Client: The target is a bacterial L,D-transpeptidase, from an enzyme family that cross-links peptidoglycan in the cell wall. The binder is a nanobody covering a face built from strands and neighbouring loops. Here are the two starting sequences.
Target: MGFLKDVIDKSYSKRVLFVNKKDQRLRLISQGKVYGEFYVTTARSGQTTISCDCKVGGKFRNIVLRGISRSYAKPVSYWIETTKYSYLFGVHDASWRKNFGTHRFLEDGSLGCINMHLKDIITVYNFVSPGDWFIIR
Starting nanobody: QVQLQESGGGLVQAGGSLRLSCAVSGITFSVDRLYWYRQAPGKQRELVAIIASDGQAAYADSAKGRFTISRDNTKNTVYLQMDNLKPEDTAVYYCNAFWGGAHYWGQGTQVTVSS

In silico complex, binder last:
Amino acid sequence: MGFLKDVIDKSYSKRVLFVNKKDQRLRLISQGKVYGEFYVTTARSGQTTISCDCKVGGKFRNIVLRGISRSYAKPVSYWIETTKYSYLFGVHDASWRKNFGTHRFLEDGSLGCINMHLKDIITVYNFVSPGDWFIIR
Amino acid sequence: QVQLQESGGGLVQAGGSLRLSCAVSGITFSVDRLYWYRQAPGKQRELVAIIASDGQAAYADSAKGRFTISRDNTKNTVYLQMDNLKPEDTAVYYCNAFWGGAHYWGQGTQVTVSS
Repeated sequence: MGFLKDVIDKSYSKRVLFVNKKDQRLRLISQGKVYGEFYVTTARSGQTTISCDCKVGGKFRNIVLRGISRSYAKPVSYWIETTKYSYLFGVHDASWRKNFGTHRFLEDGSLGCINMHLKDIITVYNFVSPGDWFIIR
Repeated sequence: QVQLQESGGGLVQAGGSLRLSCAVSGITFSVDRLYWYRQAPGKQRELVAIIASDGQAAYADSAKGRFTISRDNTKNTVYLQMDNLKPEDTAVYYCNAFWGGAHYWGQGTQVTVSS
């Protein structure tokens, strides 16, 4: 309601990549119209996918994401980062994950990033550009 | 006003190592995000590595296991340690910093890896 209205309003200035953690969906919005709706998986219990009114930062292909301890290393084919630059965060494909958009994400979700099926992130990657809205609610 | 200066490039034999540096000036301390990119002749500029202020890093798959990005906040400097260099690593290497809502680029430093 209030979240949706302000998200739609933002779509008149730039494209919007909108992630709704409650329904586990990513929506592409431009000029008040939804151009795509995709399943995502966000953080499991005990972990956090942040909420933010951010923008798209960089877009990258074929990246290995590593944690501070270097015990975590995830190769991904597509990564779209937010402008929350103090740490590595965004949406990427997750070849290790079979199901997306389920209510089981609290049990088997990510460690913080937003995961998408490879076929879906290709569409999202081609839709957005740096500086577009990246909204996570 | 914000300036980035790369250094440490040069000619090295395959299998060798180089350490690139990028000194950031014209800002106060605490750049949130630093990048290394490279561009070989006839190719597009490509990401090599990223470091965030919390120390998390990301690497292009081509750099995995051979390159290490790090930062020294006391010198406002980012480094790229490049080991086991291959001829395919020959390129101009650029640093990039995000500060004050914008990205800033250095002029680049040439790395040439001979066989």
What does that face look like, and how does the nanobody sit on it?

Consultant: It is mixed. Phe60, Trp79, Tyr85, Tyr87 and Leu88 offer greasy or aromatic surface, Glu81 is acidic, and Lys55, Arg66 and Arg70 are basic. In the nanobody, CDR1 places Arg33 and Tyr35 against Glu81. CDR2 lies along Asn62 to Ile68 and Ser86 to Leu88, partly through backbone hydrogen bonds. In CDR3, Phe98 rests on Tyr85. Residues are numbered sequentially along each chain, not by an antibody scheme.

Structures and rankings alike are computed, not measured, so every statement about binding here is a prediction, and real binding remains unknown. Each candidate is built on the incumbent, the best design so far, and replaces it only if it ranks better.

Client: The first candidate carries three substitutions: R33G and Y35I in CDR1, and Y59R in CDR2. How does it fare?

Consultant: It ranks far worse, and the model no longer places it with confidence. In the incumbent, Arg33 forms a salt bridge with Glu81 and its side chain hydrogen-bonds to the backbone of Tyr85 and Tyr87. Tyr35 also hydrogen-bonds to Glu81, while Tyr59 packs on Arg66. Glycine and isoleucine cannot replace the polar contacts with Glu81, which probably contributes, but the three changes cannot be separated.

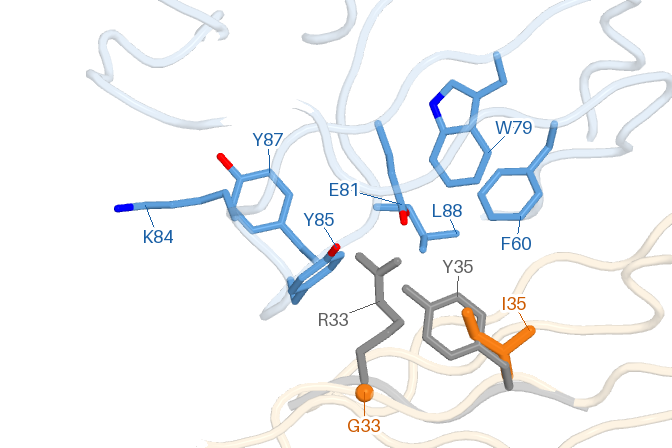
R33G and Y35I laid onto the earlier design's pose, with the old side chains gray, the new ones orange, and target residues including Glu81, Tyr85 and Tyr87 blue. The close-ups each come from a single predicted structure, whose polar contacts are dashed; the text follows the consensus of the predictions, so the two can differ.

Client: Next, a single substitution in CDR2: I50G. What happens?

Consultant: Predicted affinity falls. Ile50 packs on the target's Phe60 and Trp79, and the glycine version gets no reliable placement. The likely reason is simple: glycine has no side chain to cover those two aromatic residues.

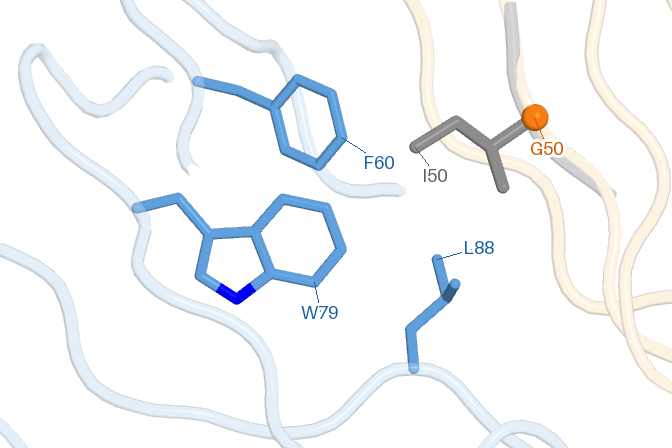
I50G laid onto the earlier design's pose, beside the target's Phe60, Trp79 and Leu88.

Client: Another triple: D32N in CDR1, with F98L and G101E in CDR3. Better or worse?

Consultant: It ranks better, so all three substitutions are carried forward. Asp32 and Phe98 both pack on Tyr85 beforehand; now Asn32 makes only light contact around Thr83 to Tyr85, and Leu98 packs on Thr83. Position 101, previously without a steady contact, gains a salt bridge between Glu101 and the target's Lys55. Elsewhere, Tyr35 adds packing on Glu81, while Arg33 loses its hydrogen bond to the Tyr85 backbone. The new pairing of opposite charges is a plausible source of the gain, though no candidate tests it alone.

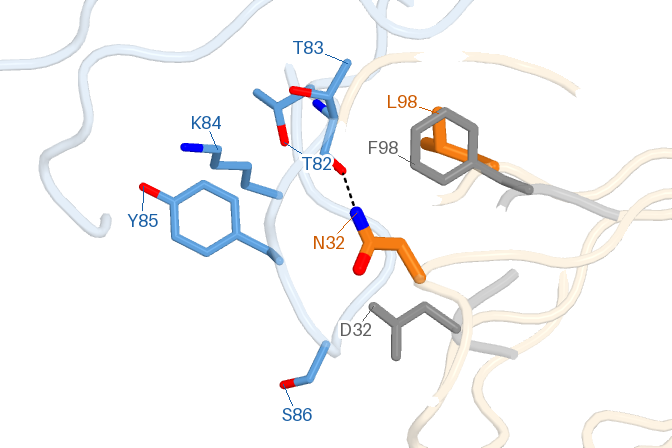
D32N and F98L near the target's Thr83, Lys84 and Tyr85.

Client: On that new incumbent, Q56D is tried in CDR2. Does aspartate serve there?

Consultant: No, it is a much poorer predicted binder, with no dependable pose. The Gln56 side chain hydrogen-bonds to the backbone of Arg66 and Leu88 and packs on Ile68 and Leu88. Aspartate is shorter and charged, so it probably cannot keep up both the reach and the packing.

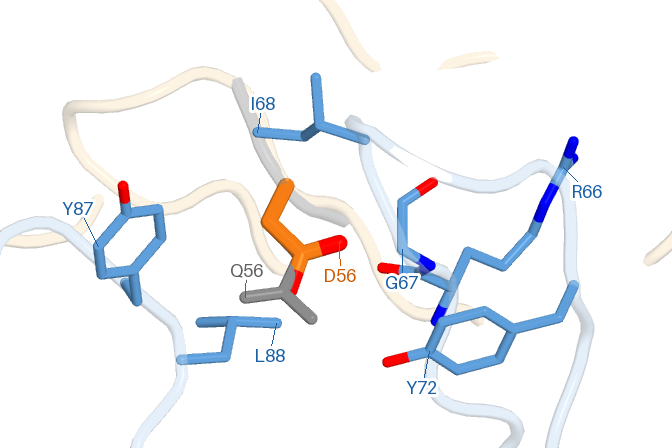
Q56D laid onto the earlier design's pose, among the target's Arg66, Ile68 and Leu88.

Client: L98I, in CDR3, only rearranges a hydrophobic side chain. Does that matter?

Consultant: It does: the candidate ranks worse. Ile98 packs on Tyr85 instead of Thr83, and the framework residue Asp61 loses its packing on Asn62. Leucine and isoleucine match in size and greasiness, so the difference in shape is the likely cause.

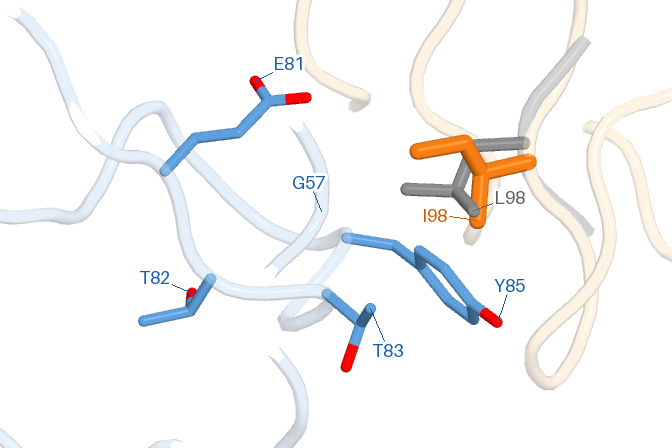
L98I beside the target's Thr83 and Tyr85.

Client: I50G comes round again, now on the improved background. Same question: what does it do?

Consultant: Predicted affinity drops sharply, a larger fall than on the starting design. Ile50 packs on Phe60 in this incumbent, and the glycine candidate again has no trustworthy pose. The missing side chain remains the likeliest explanation.

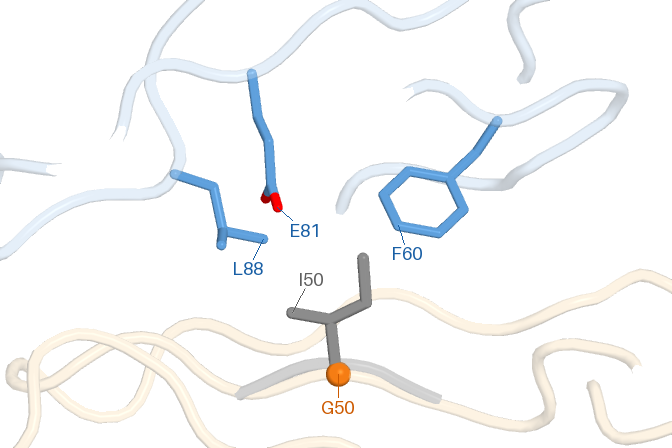
I50G laid onto the newer incumbent's pose, near the target's Phe60, Glu81 and Leu88.

Client: And I50M, which keeps a hydrophobic side chain at that position?

Consultant: It ranks about level with the incumbent, which stays. Met50 still packs on Phe60 and also reaches Leu88, yet the extra contact brings no predicted gain. Filling the spot with something greasy seems to matter more than the exact shape.

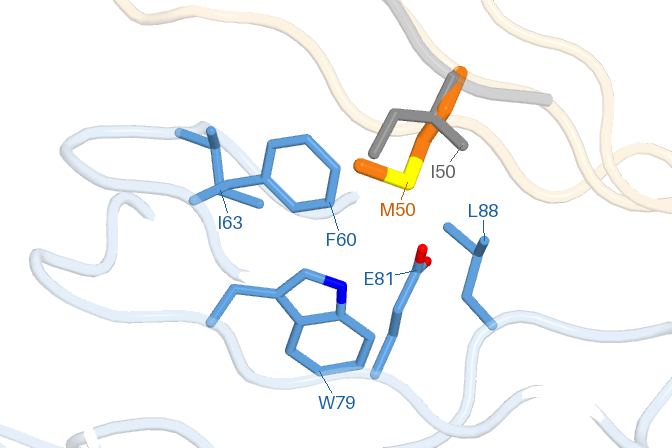
I50M against the target's Phe60 and Leu88.

Client: The next candidate combines R33Y in CDR1, A57D in CDR2 and L98F in CDR3. How does it rank?

Consultant: Far worse, again without a convincing pose. Arg33 pairs with Glu81, packs on Glu81 and Leu88, and hydrogen-bonds to the Thr82 backbone. Ala57 contributes a backbone-to-backbone hydrogen bond with Arg66, and Leu98 packs on Thr83. Tyrosine lacks the positive charge that Glu81 pairs with, which probably hurts, but the blame cannot be divided among the three.

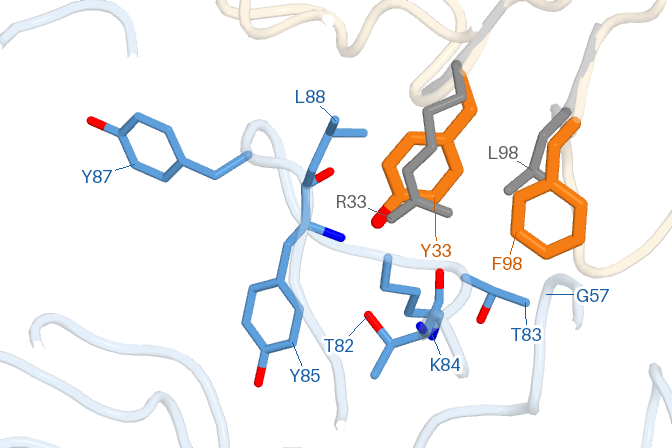
R33Y and L98F laid onto the earlier design's pose, near the target's Thr82, Thr83, Tyr85 and Leu88.

Client: Y35H, in CDR1, swaps one aromatic ring for another. Is that enough?

Consultant: Not by these predictions: it is a poorer predicted binder. Tyr35 hydrogen-bonds to Glu81 and packs on it, whereas His35 makes only slight contact with Phe60 and Glu81. The smaller histidine probably fills less of the space.

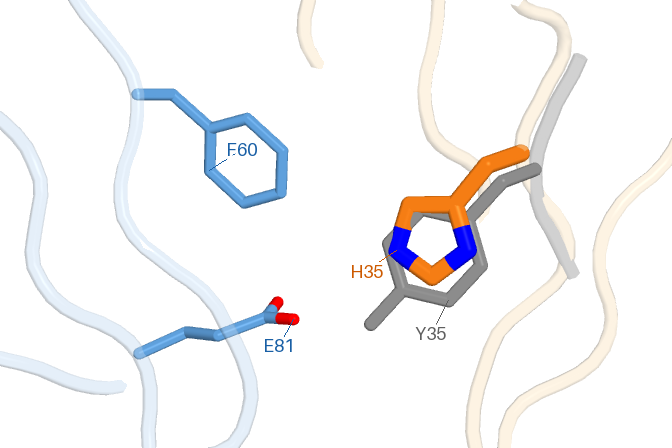
Y35H beside the target's Phe60 and Glu81.

Client: Now S53I in CDR2, polar to hydrophobic. Which way does it go?

Consultant: Neither way; the ranking is essentially unchanged. The Ser53 side chain hydrogen-bonds to the Ser86 backbone. Ile53 gives that up but packs on Ser86 and bonds to it backbone to backbone, so the exchange probably balances out.

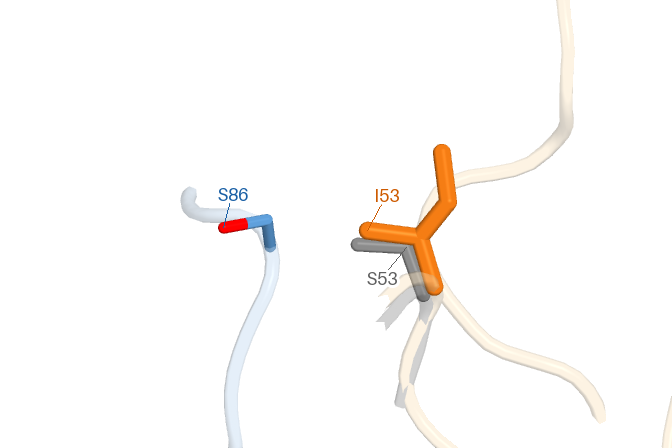
S53I facing the target's Ser86.

Client: A52S adds just one hydroxyl in CDR2. Is it tolerated?

Consultant: It ranks worse. Both Ala52 and Ser52 pack on Tyr87 and Leu88, so the listed contacts do not explain the loss. A polar group against a mostly hydrophobic patch may carry a cost, but that is only a guess.

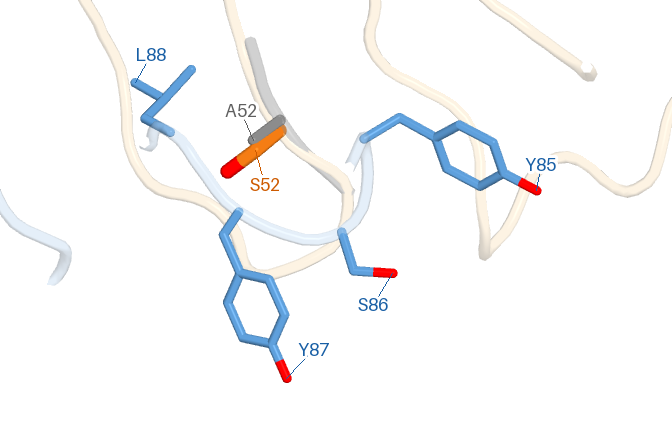
A52S against the target's Tyr87 and Leu88.

Client: S53A trims serine to a bare methyl group. What is the effect?

Consultant: No real change in predicted affinity. As with isoleucine, the side-chain hydrogen bond to the Ser86 backbone gives way to a backbone-to-backbone one plus packing on Ser86. Gln56 also gains packing on Gly67. The serine hydroxyl therefore looks dispensable.

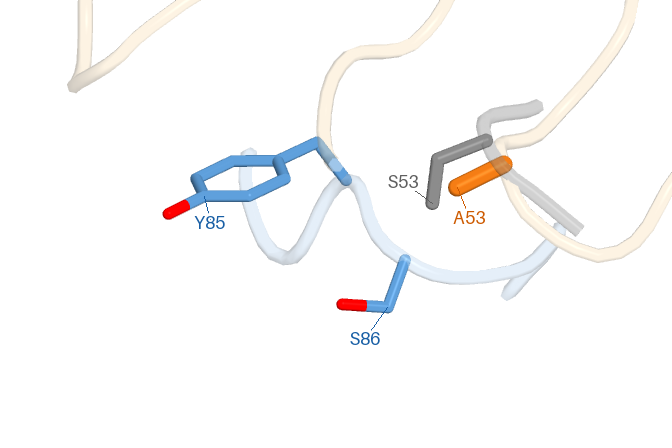
S53A near the target's Tyr85 and Ser86.

Client: Another three together: D54Y and A58Y in CDR2, with L98G in CDR3. The result?

Consultant: A far poorer predicted binder, with its placement left unresolved. Asp54 packs on Ile68, Ser86 and Tyr87 and shares a backbone-to-backbone hydrogen bond with Ser86; Ala58 packs on Leu65, and Leu98 on Thr83. Two bulky tyrosines may crowd CDR2 while glycine empties the CDR3 contact, but nothing here isolates either effect.

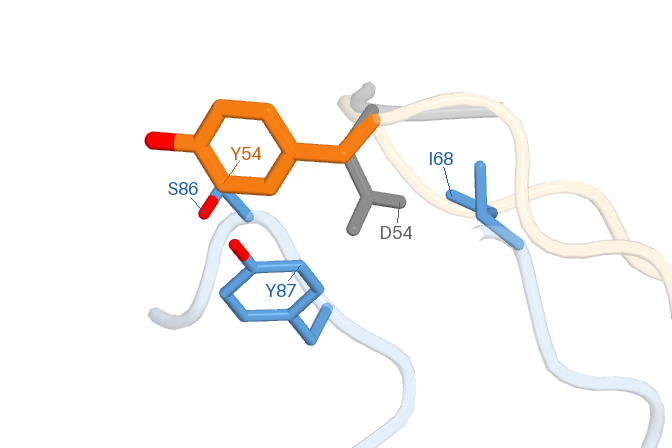
D54Y laid onto the earlier design's pose, by the target's Ile68, Ser86 and Tyr87.

Client: L98Q tests a polar side chain of similar length in CDR3. Does it hold up?

Consultant: It ranks far worse, and no firm pose emerges. Leu98 packs on Thr83; glutamine is similar in size but polar, so the loss of hydrophobic character is the probable problem.

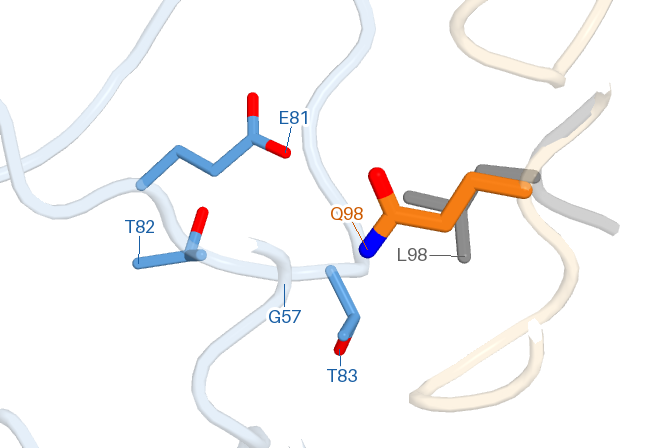
L98Q laid onto the earlier design's pose, near the target's Gly57, Glu81 and Thr83.

Client: D54N, in CDR2, removes a charge and little else. Any difference?

Consultant: Yes, predicted affinity rises, and D54N joins the incumbent. Asn54 keeps the backbone-to-backbone hydrogen bond with Ser86 and the packing on Ser86 and Tyr87, though the packing on Ile68 is no longer seen. Since the two side chains are nearly the same size, a neutral one probably suits these uncharged neighbours better.

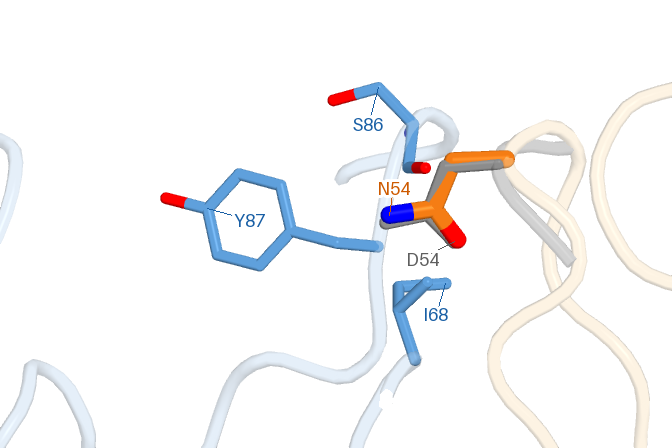
D54N beside the target's Ile68, Ser86 and Tyr87.

Client: A57E, also in CDR2, puts an acid where alanine was. How does that rank?

Consultant: Better, so Glu57 is carried forward too. The backbone-to-backbone hydrogen bond with Arg66 survives, and the new side chain packs on Arg66 and forms a salt bridge with Arg70. Negative charge beside two arginines is the likely reason, and here a single substitution earns the credit.

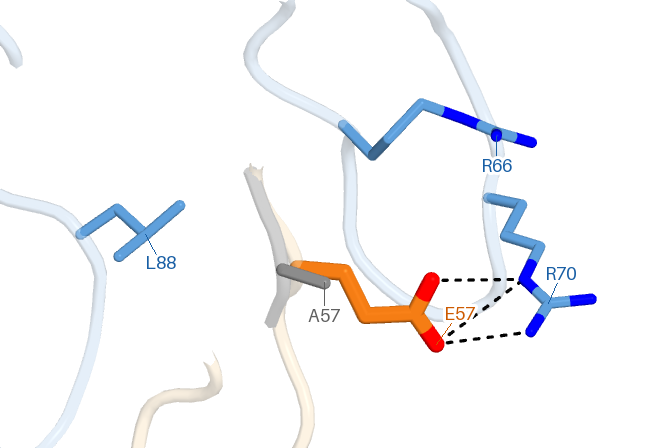
A57E near the target's Arg66 and Arg70.

Client: S53L returns to position 53 with a larger hydrophobic side chain. Does it change anything?

Consultant: Hardly: it ranks about the same, and Ser53 stays. Serine's backbone bond to Tyr85 and side-chain bond to the Ser86 backbone are exchanged for a backbone bond to Ser86 and packing on it. Arg33 loses its packing on Tyr85. These shifts probably offset one another.

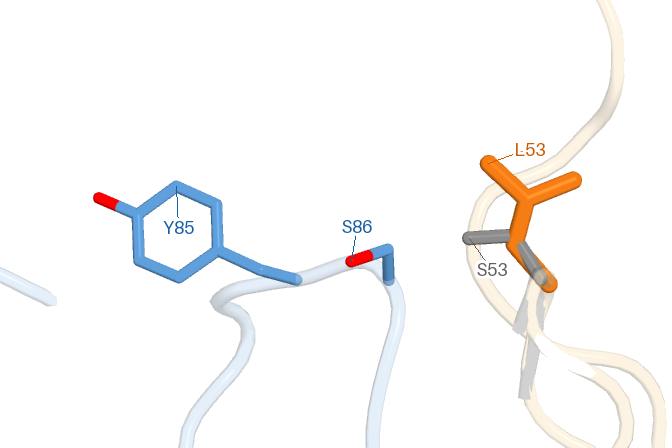
S53L beside the target's Tyr85 and Ser86.

Client: So which design ends up on top, and what does it contain?

Consultant: The incumbent with D32N, F98L, G101E, D54N and A57E. It ranks far better than the starting nanobody, and its modelled interface is confident.
Final nanobody: QVQLQESGGGLVQAGGSLRLSCAVSGITFSVNRLYWYRQAPGKQRELVAIIASNGQEAYADSAKGRFTISRDNTKNTVYLQMDNLKPEDTAVYYCNALWGEAHYWGQGTQVTVSS

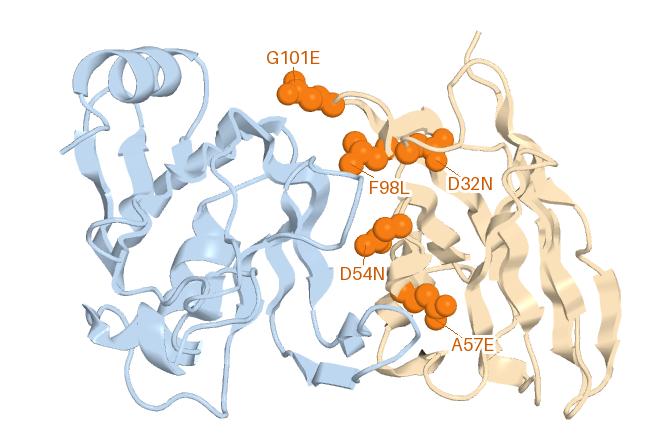
The whole final complex, target pale blue and nanobody pale orange, with side chains that differ from the start as orange spheres.

Client: What, then, does this target want from a binder?

Consultant: The predictions favor matching each patch with its own chemistry. Near Phe60, position 50 needs a sizeable hydrophobic side chain: isoleucine and methionine rank alike, and glycine fails twice. Facing Glu81, Tyr35 outranks histidine. Arg33 supplies the opposite charge, and both candidates lacking it rank far worse, though each carries other changes.

Beside Arg66 and Arg70, Glu57 is favored on its own evidence. Glu101 opposite Lys55 follows the same logic, but it arrives alongside D32N and F98L, so its share is unproven.

Along CDR2, keep Gln56 for its reach to the target's backbone, a small alanine at 52, and neutral asparagine at 54. Position 53 is forgiving: serine, alanine, isoleucine and leucine rank about equally. In CDR3, leucine at 98 outranks both isoleucine and glutamine, so hydrophobic character and shape both seem to count.

What to avoid is glycine at 50, aspartate at 56 and a polar side chain at 98. Be wary, too, of changing several contact residues at once: three of the four triple candidates rank far worse, and none shows which change is responsible.